# Side-chain changes in a nanobody directed at a SiaC family protein

The target is a SiaC family regulatory phosphoprotein domain-containing protein from Cytophagales.

Target sequence: MNSLYIDKETYTPFIHFNTTNNHFQISGESSSEDSNNFYNPVLTWLDNYLANDRRSIKFDIYISYYNTHSSQVVFQILDKMNSHAMKQHVSVDVNWHVGILDVDMKEDGEDFKEDFTALKFNILETQEA

Starting nanobody, numbered sequentially along the chain: QVQLQESGGGLVQPGGSLRLSCSASGSILYVRSFGWYRQALGKQRELVANIRRSGRIKYIDSVKGRFTISRDNAKNMVYLQMNSLKPEDTAVYFCNANPFGATSGGRREDYWGQGTQVTVSS

All structures and binding outcomes described here are computational predictions, and none comes from an assay.

## 1. Y30N/S54N/G106D

Judged against the starting nanobody, the Y30N/S54N/G106D variant's predicted hold on the target is far looser. Originally, Y30 in CDR1 lies against target Q72 and F75, S54 in CDR2 hydrogen-bonds to target E114, and G106 in CDR3 grazes target Y65. The variant cannot be placed reliably, so its contacts are unknown. Losing an aromatic ring beside F75 is one plausible cost, but the changes cannot be separated.

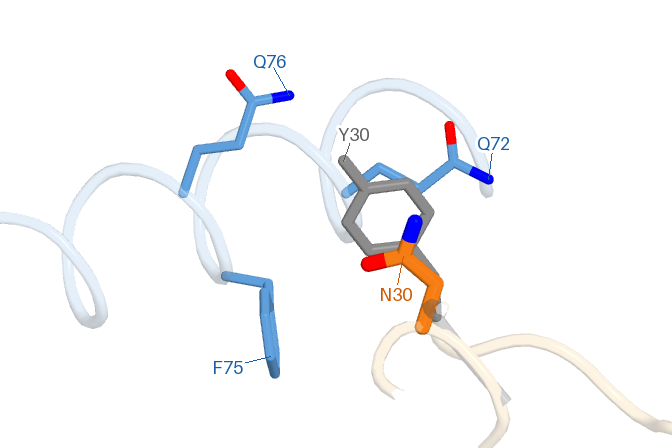
Binder change Y30N, with the old side chain in gray, the new one in orange, and target Q72, F75 and Q76 in blue. Each close-up shows one of several predicted models, with close polar atoms joined by dashes; the text counts only contacts that most of the models share.

## 2. E109V

E109V likely makes the nanobody a tighter binder than the starting sequence. Neither side chain at this CDR3 position touches the target consistently, and the backbone of binder G101 loses a hydrogen bond to target D108, so the contacts do not explain the gain. Removing a negative charge may ease repulsion from a site rich in aspartate and glutamate. This variant becomes the parent sequence, the design on which further changes are made.

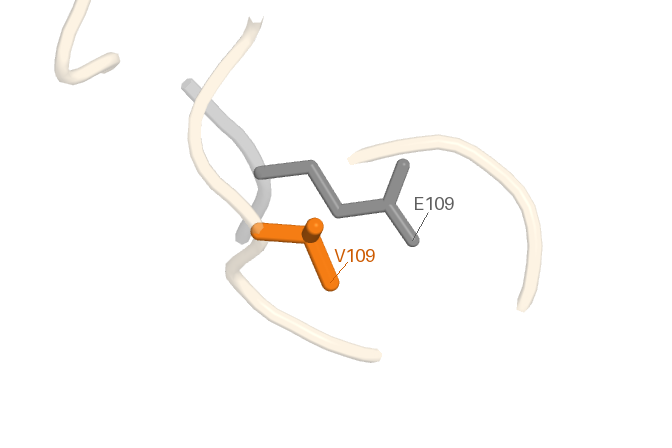
Binder change E109V, with no target residue near enough to be drawn.

## 3. S54P/F100L/G101N

In the prediction, S54P/F100L/G101N seems to hurt binding severely. In the parent sequence, F100 in CDR3 rests against target D108, D111 and F112, neighbouring G101 skims the target surface, and S54 hydrogen-bonds to target E114. No dependable arrangement emerges for the variant. Proline lacks the serine hydroxyl, leucine lacks the ring, and asparagine needs more room than glycine; any of these could contribute.

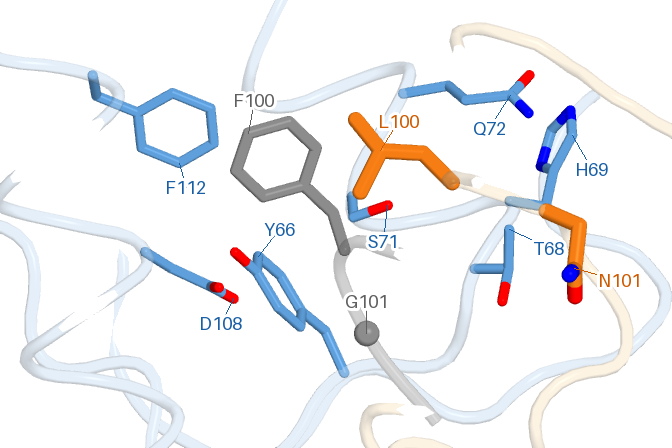
Binder changes F100L/G101N, overlaid on the parent pose, near target Y66, T68, S71, D108 and F112.

## 4. Y30E/R32L/R53H

As modelled, Y30E/R32L/R53H is a large loss for binding. R32 in CDR1 of the parent sequence forms salt bridges with target E107, D108 and D111, while R53 in CDR2 pairs with target D115. Binder Y30 and R53 both touch target F75. The variant's position is uncertain, but removing two arginines and adding a glutamate probably spoils the charge match with this acidic helix.

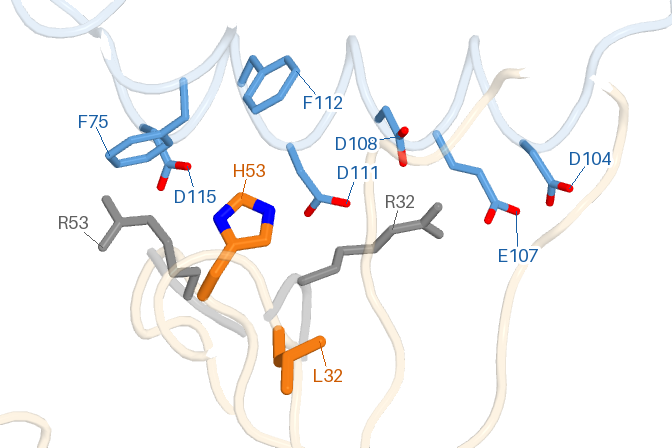
Binder changes R32L/R53H, overlaid on the parent pose, near target F75, E107, D108, D111 and D115.

## 5. F100R

Per the model, binding after F100R moves sharply downward from the parent sequence. The arginine keeps the backbone hydrogen bond to target S71, still touches target F112, and gains a salt bridge with target D115. However, the ring's packing against target D108 and D111 disappears, as does the bridge from binder R32 to D108. This isolated change suggests that fit matters more than charge at position 100, despite the acidic surroundings.

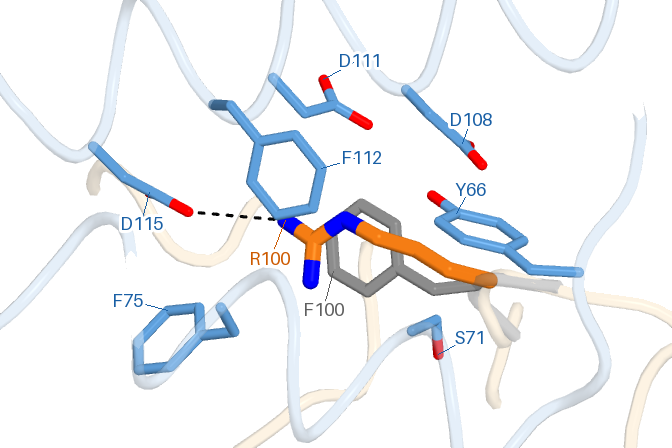
Binder change F100R among target S71, F75, D108, D111, F112 and D115.

## 6. L29K/S54A/A102L

Compared with the parent sequence, the L29K/S54A/A102L variant has a firmer computed hold on the target. In CDR1, K29 makes a backbone hydrogen bond to target Q72, where L29 has no persistent contact. A54 gives up the hydrogen bond to target E114 but stays against it. In CDR3, L102 keeps the contact with target Y65 and the backbone pairing with Y66, gains a backbone bond to Y65, and reaches D104, while losing the bonds to T68.

Elsewhere, binder I28 and Y30 gain contacts with target Q72, and binder R56 gains a salt bridge with target D111. The larger leucine and the added positive charge may both help, though neither is tested alone. All three changes enter the parent sequence.

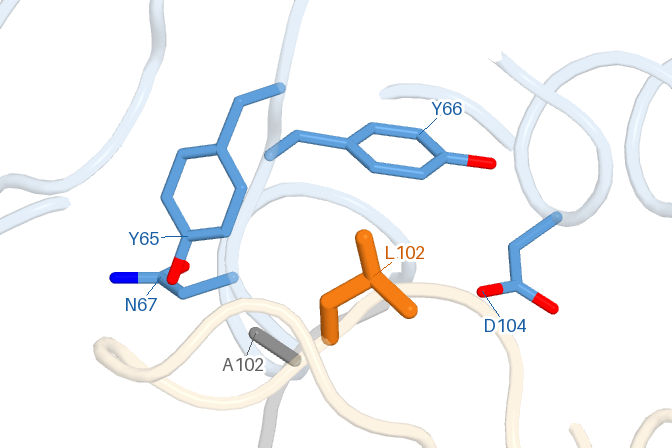
Binder change A102L beside target Y65, Y66, N67 and D104.

## 7. R52S/R53S/L102Y

R52S/R53S/L102Y is expected to make a far looser binder than the parent sequence. In CDR2, S52 loses the arginine's salt bridge with target D111, and S53 exchanges packing against target F75 and D115 for a hydrogen bond to D115. Y102 still lies against target Y65 and D104, although binder S104 and R108 lose hydrogen bonds to that patch. The missing bridge is a plausible cost, but the blame cannot be assigned to one change.

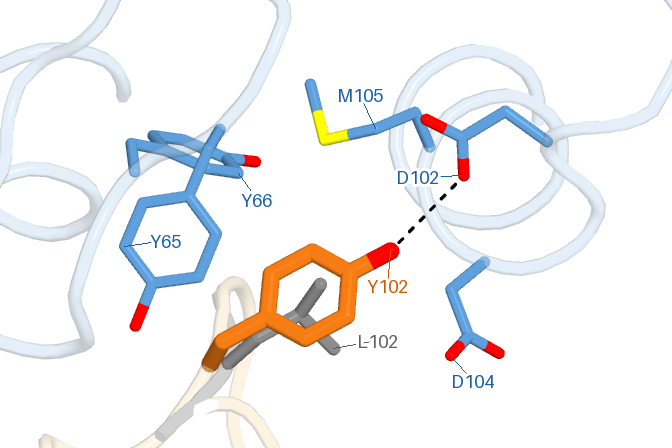
Binder change L102Y beside target Y65, Y66, D102, D104 and M105.

## 8. Y30T/R56I/L102V

Y30T/R56I/L102V appears to weaken predicted binding greatly. T30 hydrogen-bonds to target Q72 and touches F75, but lacks the tyrosine's reach to Q76. In CDR2, I56 only brushes target E114, whereas arginine bridges to both D111 and E114. V102 preserves the leucine's contacts, while binder R108 loses its bridge to target E107. The pattern points toward lost charge pairing and reduced packing at position 30.

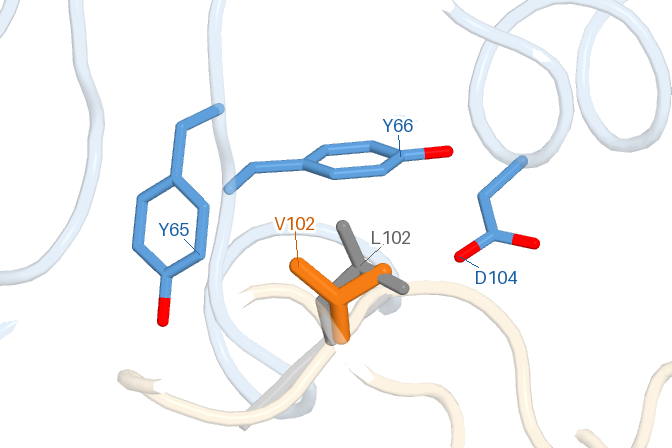
Binder change L102V beside target Y65, Y66 and D104.

## 9. R52Y

On the computed evidence, R52Y is a loss for binding. The arginine's salt bridge with target D111 gives way to a glancing contact. Binder Y30 gains a hydrogen bond to target Q76, but I28 loses its packing against target T68 and Q72, and K29 loses its bond to Q72. A neutral ring seems a poor substitute for the charged partner of D111, with effects that may extend into CDR1.

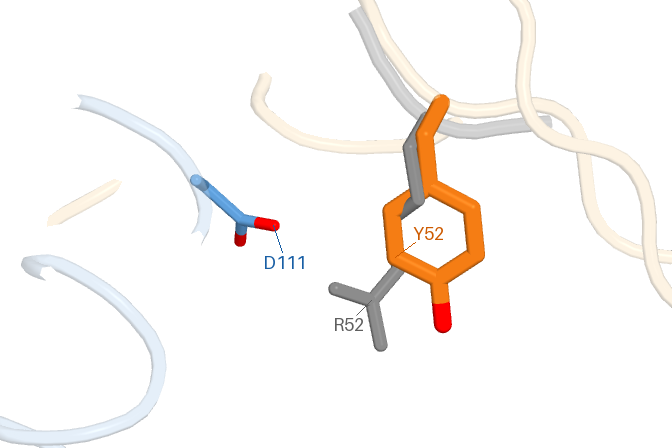
Binder change R52Y next to target D111.

## 10. S33I/R53S/T103D

Modelled binding moves strongly upward after S33I/R53S/T103D. Position 33 in CDR1 has no consistent target contact before or after, and position 103 in CDR3 keeps its backbone hydrogen bond to target Y65. S53 again replaces packing against target F75 and D115 with a hydrogen bond to D115. Binder R52 gains packing against target D111, while R56 loses its bridge there and P99 and L102 each shed an interaction.

These contacts do not account for so large a gain. Isoleucine might support the loop conformation, but that is conjecture. Because R53S also occurs in variant 7, it is evidently compatible with either outcome. All three changes are carried into the parent sequence.

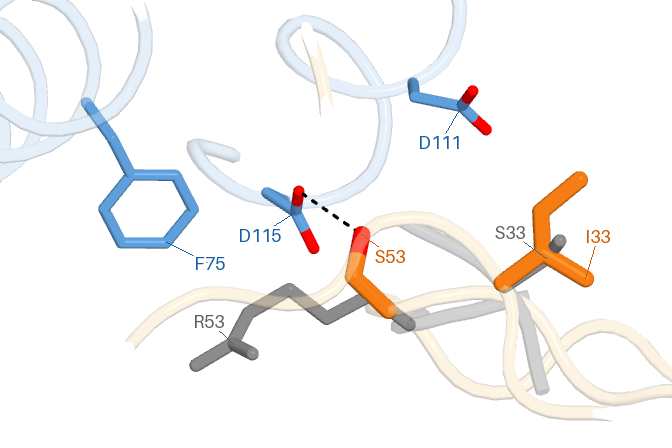
Binder changes R53S/S33I with target F75, D111 and D115.

## 11. Y30N/L102V/R108H

Judged against the new parent sequence, the Y30N/L102V/R108H variant's predicted hold is much looser. R108 in CDR3 forms salt bridges with target D104, E107 and D108; the shorter, mostly neutral histidine offers only hydrogen bonds and packing. N30 loses contact with target Q76 and the backbone bond to Q72, and V102 no longer reaches target D104. Weaker charge pairing and smaller contact surfaces probably combine.

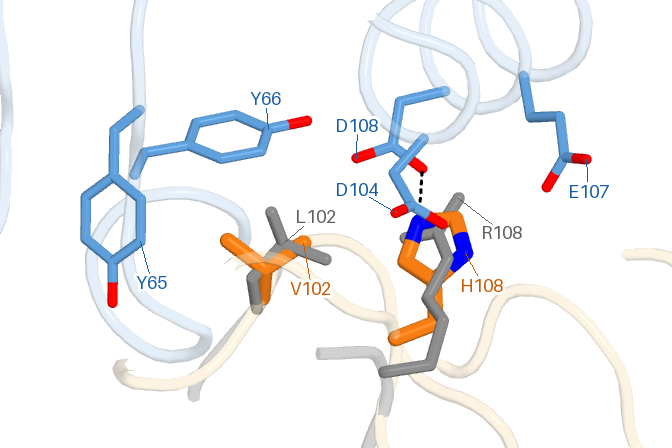
Binder changes L102V/R108H near target Y65, Y66, D104, E107 and D108.

## 12. Y30D/R52M/P99K

Y30D/R52M/P99K is predicted to give a far looser binder than the parent sequence. The changes remove the ring lying across target Q72, F75 and Q76, the charge paired with target D111, and a CDR3 proline that grazes target T68. With no trustworthy placement for the variant, new contacts cannot be read. Lost packing, poorer charge matching and a more flexible loop are all possible causes.

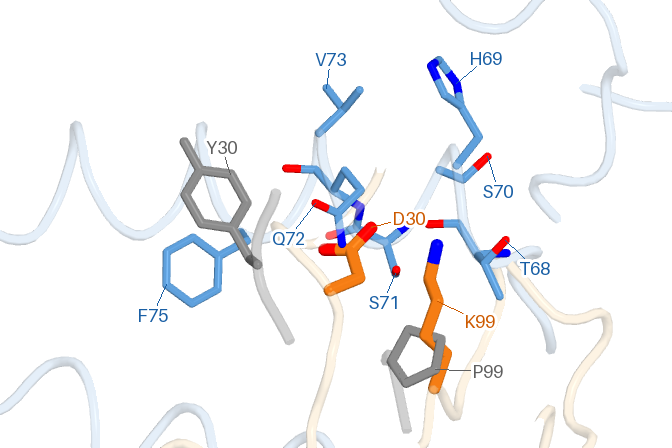
Binder changes Y30D/P99K, overlaid on the parent pose, near target T68, S71, Q72 and F75.

## 13. I28N/F100I/L102Y

In the computation, I28N/F100I/L102Y seems to hurt binding badly. N28 in CDR1 retains contact with target Q72 but not T68. I100 picks up packing against target Y66 and S71 while losing F75 and D111. Y102 adds hydrogen bonds to target D108 and the backbone of D104 and M105, yet binder R32 loses its bridge to D108. The new bonds apparently fail to offset what is lost.

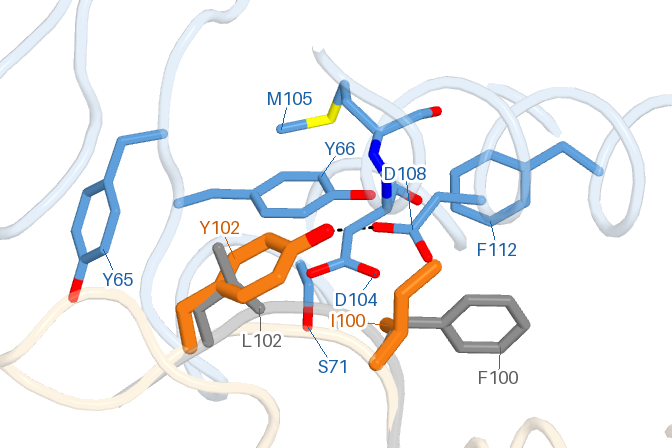
Binder changes F100I/L102Y among target Y65, Y66, S71, D104, M105, D108 and F112.

## 14. F100H/D103I/V109N

F100H/D103I/V109N amounts to a large predicted loss for binding. H100 keeps much of the phenylalanine's packing and hydrogen-bonds to target D108, but loses F75. I103 preserves the backbone bond to target Y65. V109 rests against target T68 in the current parent sequence, whereas N109 scarcely reaches it, and binder I28 and K29 also lose contacts. Greater polarity at 100 and 109 may be responsible, though a role for 103 cannot be excluded.

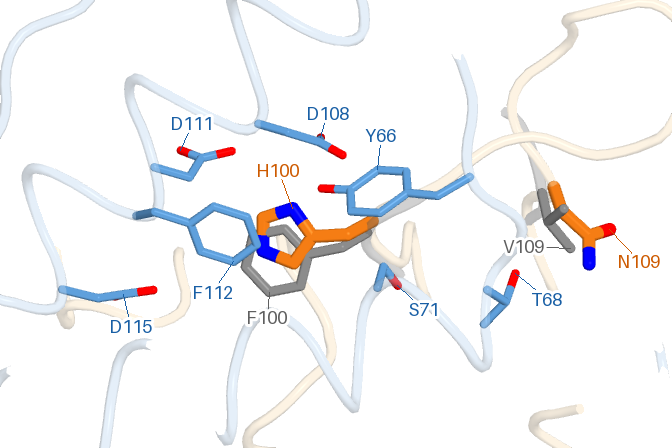
Binder changes F100H/V109N near target T68, S71, D108, D111 and F112.

## 15. I28F/R52K/R108F

Per the model, binding falls steeply after I28F/R52K/R108F. In the parent sequence, I28 sits against target T68 and Q72, R52 pairs with target D111, and R108 engages target D104, E107 and D108. The variant's bound geometry is unresolved. Phenylalanine cannot form the salt bridges at 108 and may crowd position 28, while lysine at 52 keeps the charge without arginine's broad hydrogen-bonding group.

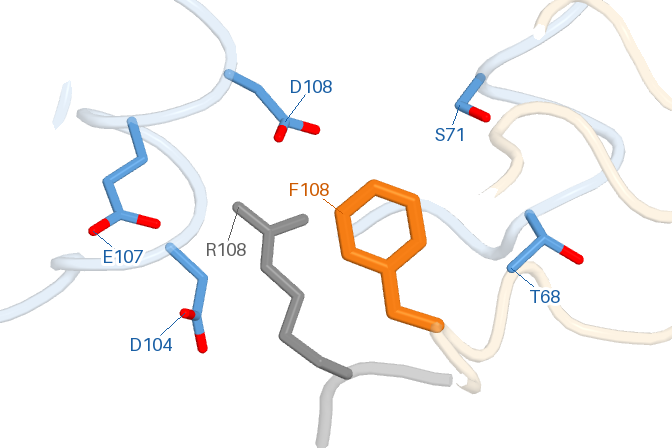
Binder change R108F, overlaid on the parent pose, near target D104, E107 and D108.

## 16. Y30V/A54K/R108K

Relative to the parent sequence, the Y30V/A54K/R108K variant's modelled hold is far looser. V30 keeps the packing against target F75 but not Q72 or Q76. K54 touches target E114 without forming a salt bridge and loses D115. K108 bridges to target D108 but no longer to D104 or E107. Since net positive charge rises here, side-chain shape and placement appear to matter beyond charge alone.

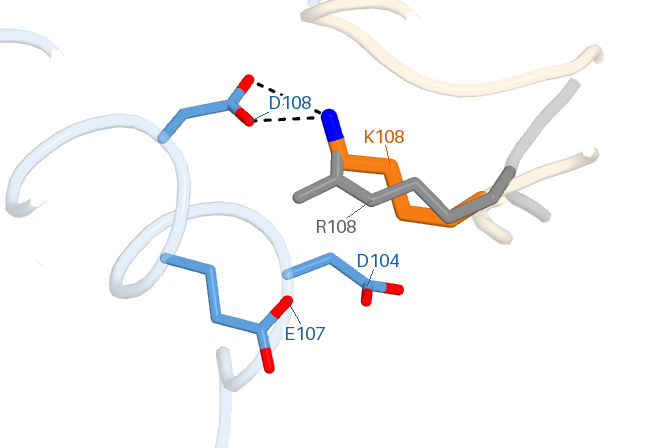
Binder change R108K beside target D104, E107 and D108.

## The resulting design and the target's preferences

The best design is variant 10, which carries L29K/S33I/R53S/S54A/A102L/T103D/E109V. It is predicted to bind far better than the starting nanobody, and its interface is modelled with confidence.

Final sequence: QVQLQESGGGLVQPGGSLRLSCSASGSIKYVRIFGWYRQALGKQRELVANIRSAGRIKYIDSVKGRFTISRDNAKNMVYLQMNSLKPEDTAVYFCNANPFGLDSGGRRVDYWGQGTQVTVSS

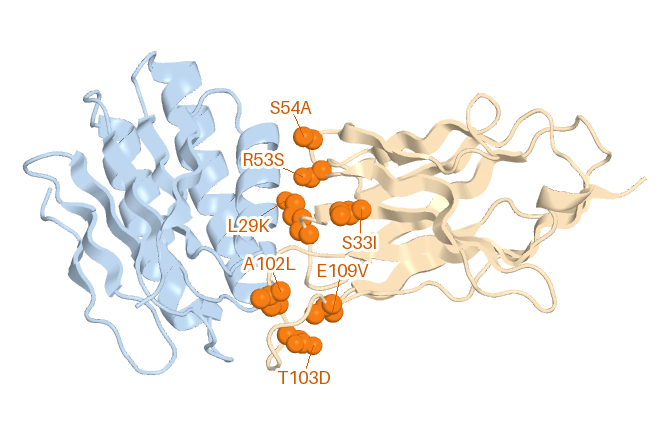
The whole final complex, with the target in pale blue, the binder in pale orange, and side chains that differ from the start as orange spheres.

The predictions favor arginines facing the target's acidic helix: binder R32 at E107, D108 and D111, R52 at D111, R56 at E114, and R108 at D104, E107 and D108. They also favor aromatic rings beside target F75, with binder Y30 extending over Q72 and Q76, and F100 over D108, D111 and F112. Only R52 and F100 are supported by isolated changes; the case for the others rests on contacts and combined variants.

Around this core, the favored design places aliphatic I28 and V109 against target T68, and L102 against target Y65 and D104, with its backbone paired to Y66. Small residues suffice at binder 53 and 54, near target E114 and D115. Binder K29, I33 and D103 accompany gains, but their individual contributions are unknown.

The predictions argue against shrinking Y30, replacing F100, or exchanging the core arginines, and lysine should not be assumed an equivalent. They give no support to adding positive charge or hydrogen bonds indiscriminately. What they favor is charge placed where it can pair with the target's carboxylates while the aromatic packing stays intact.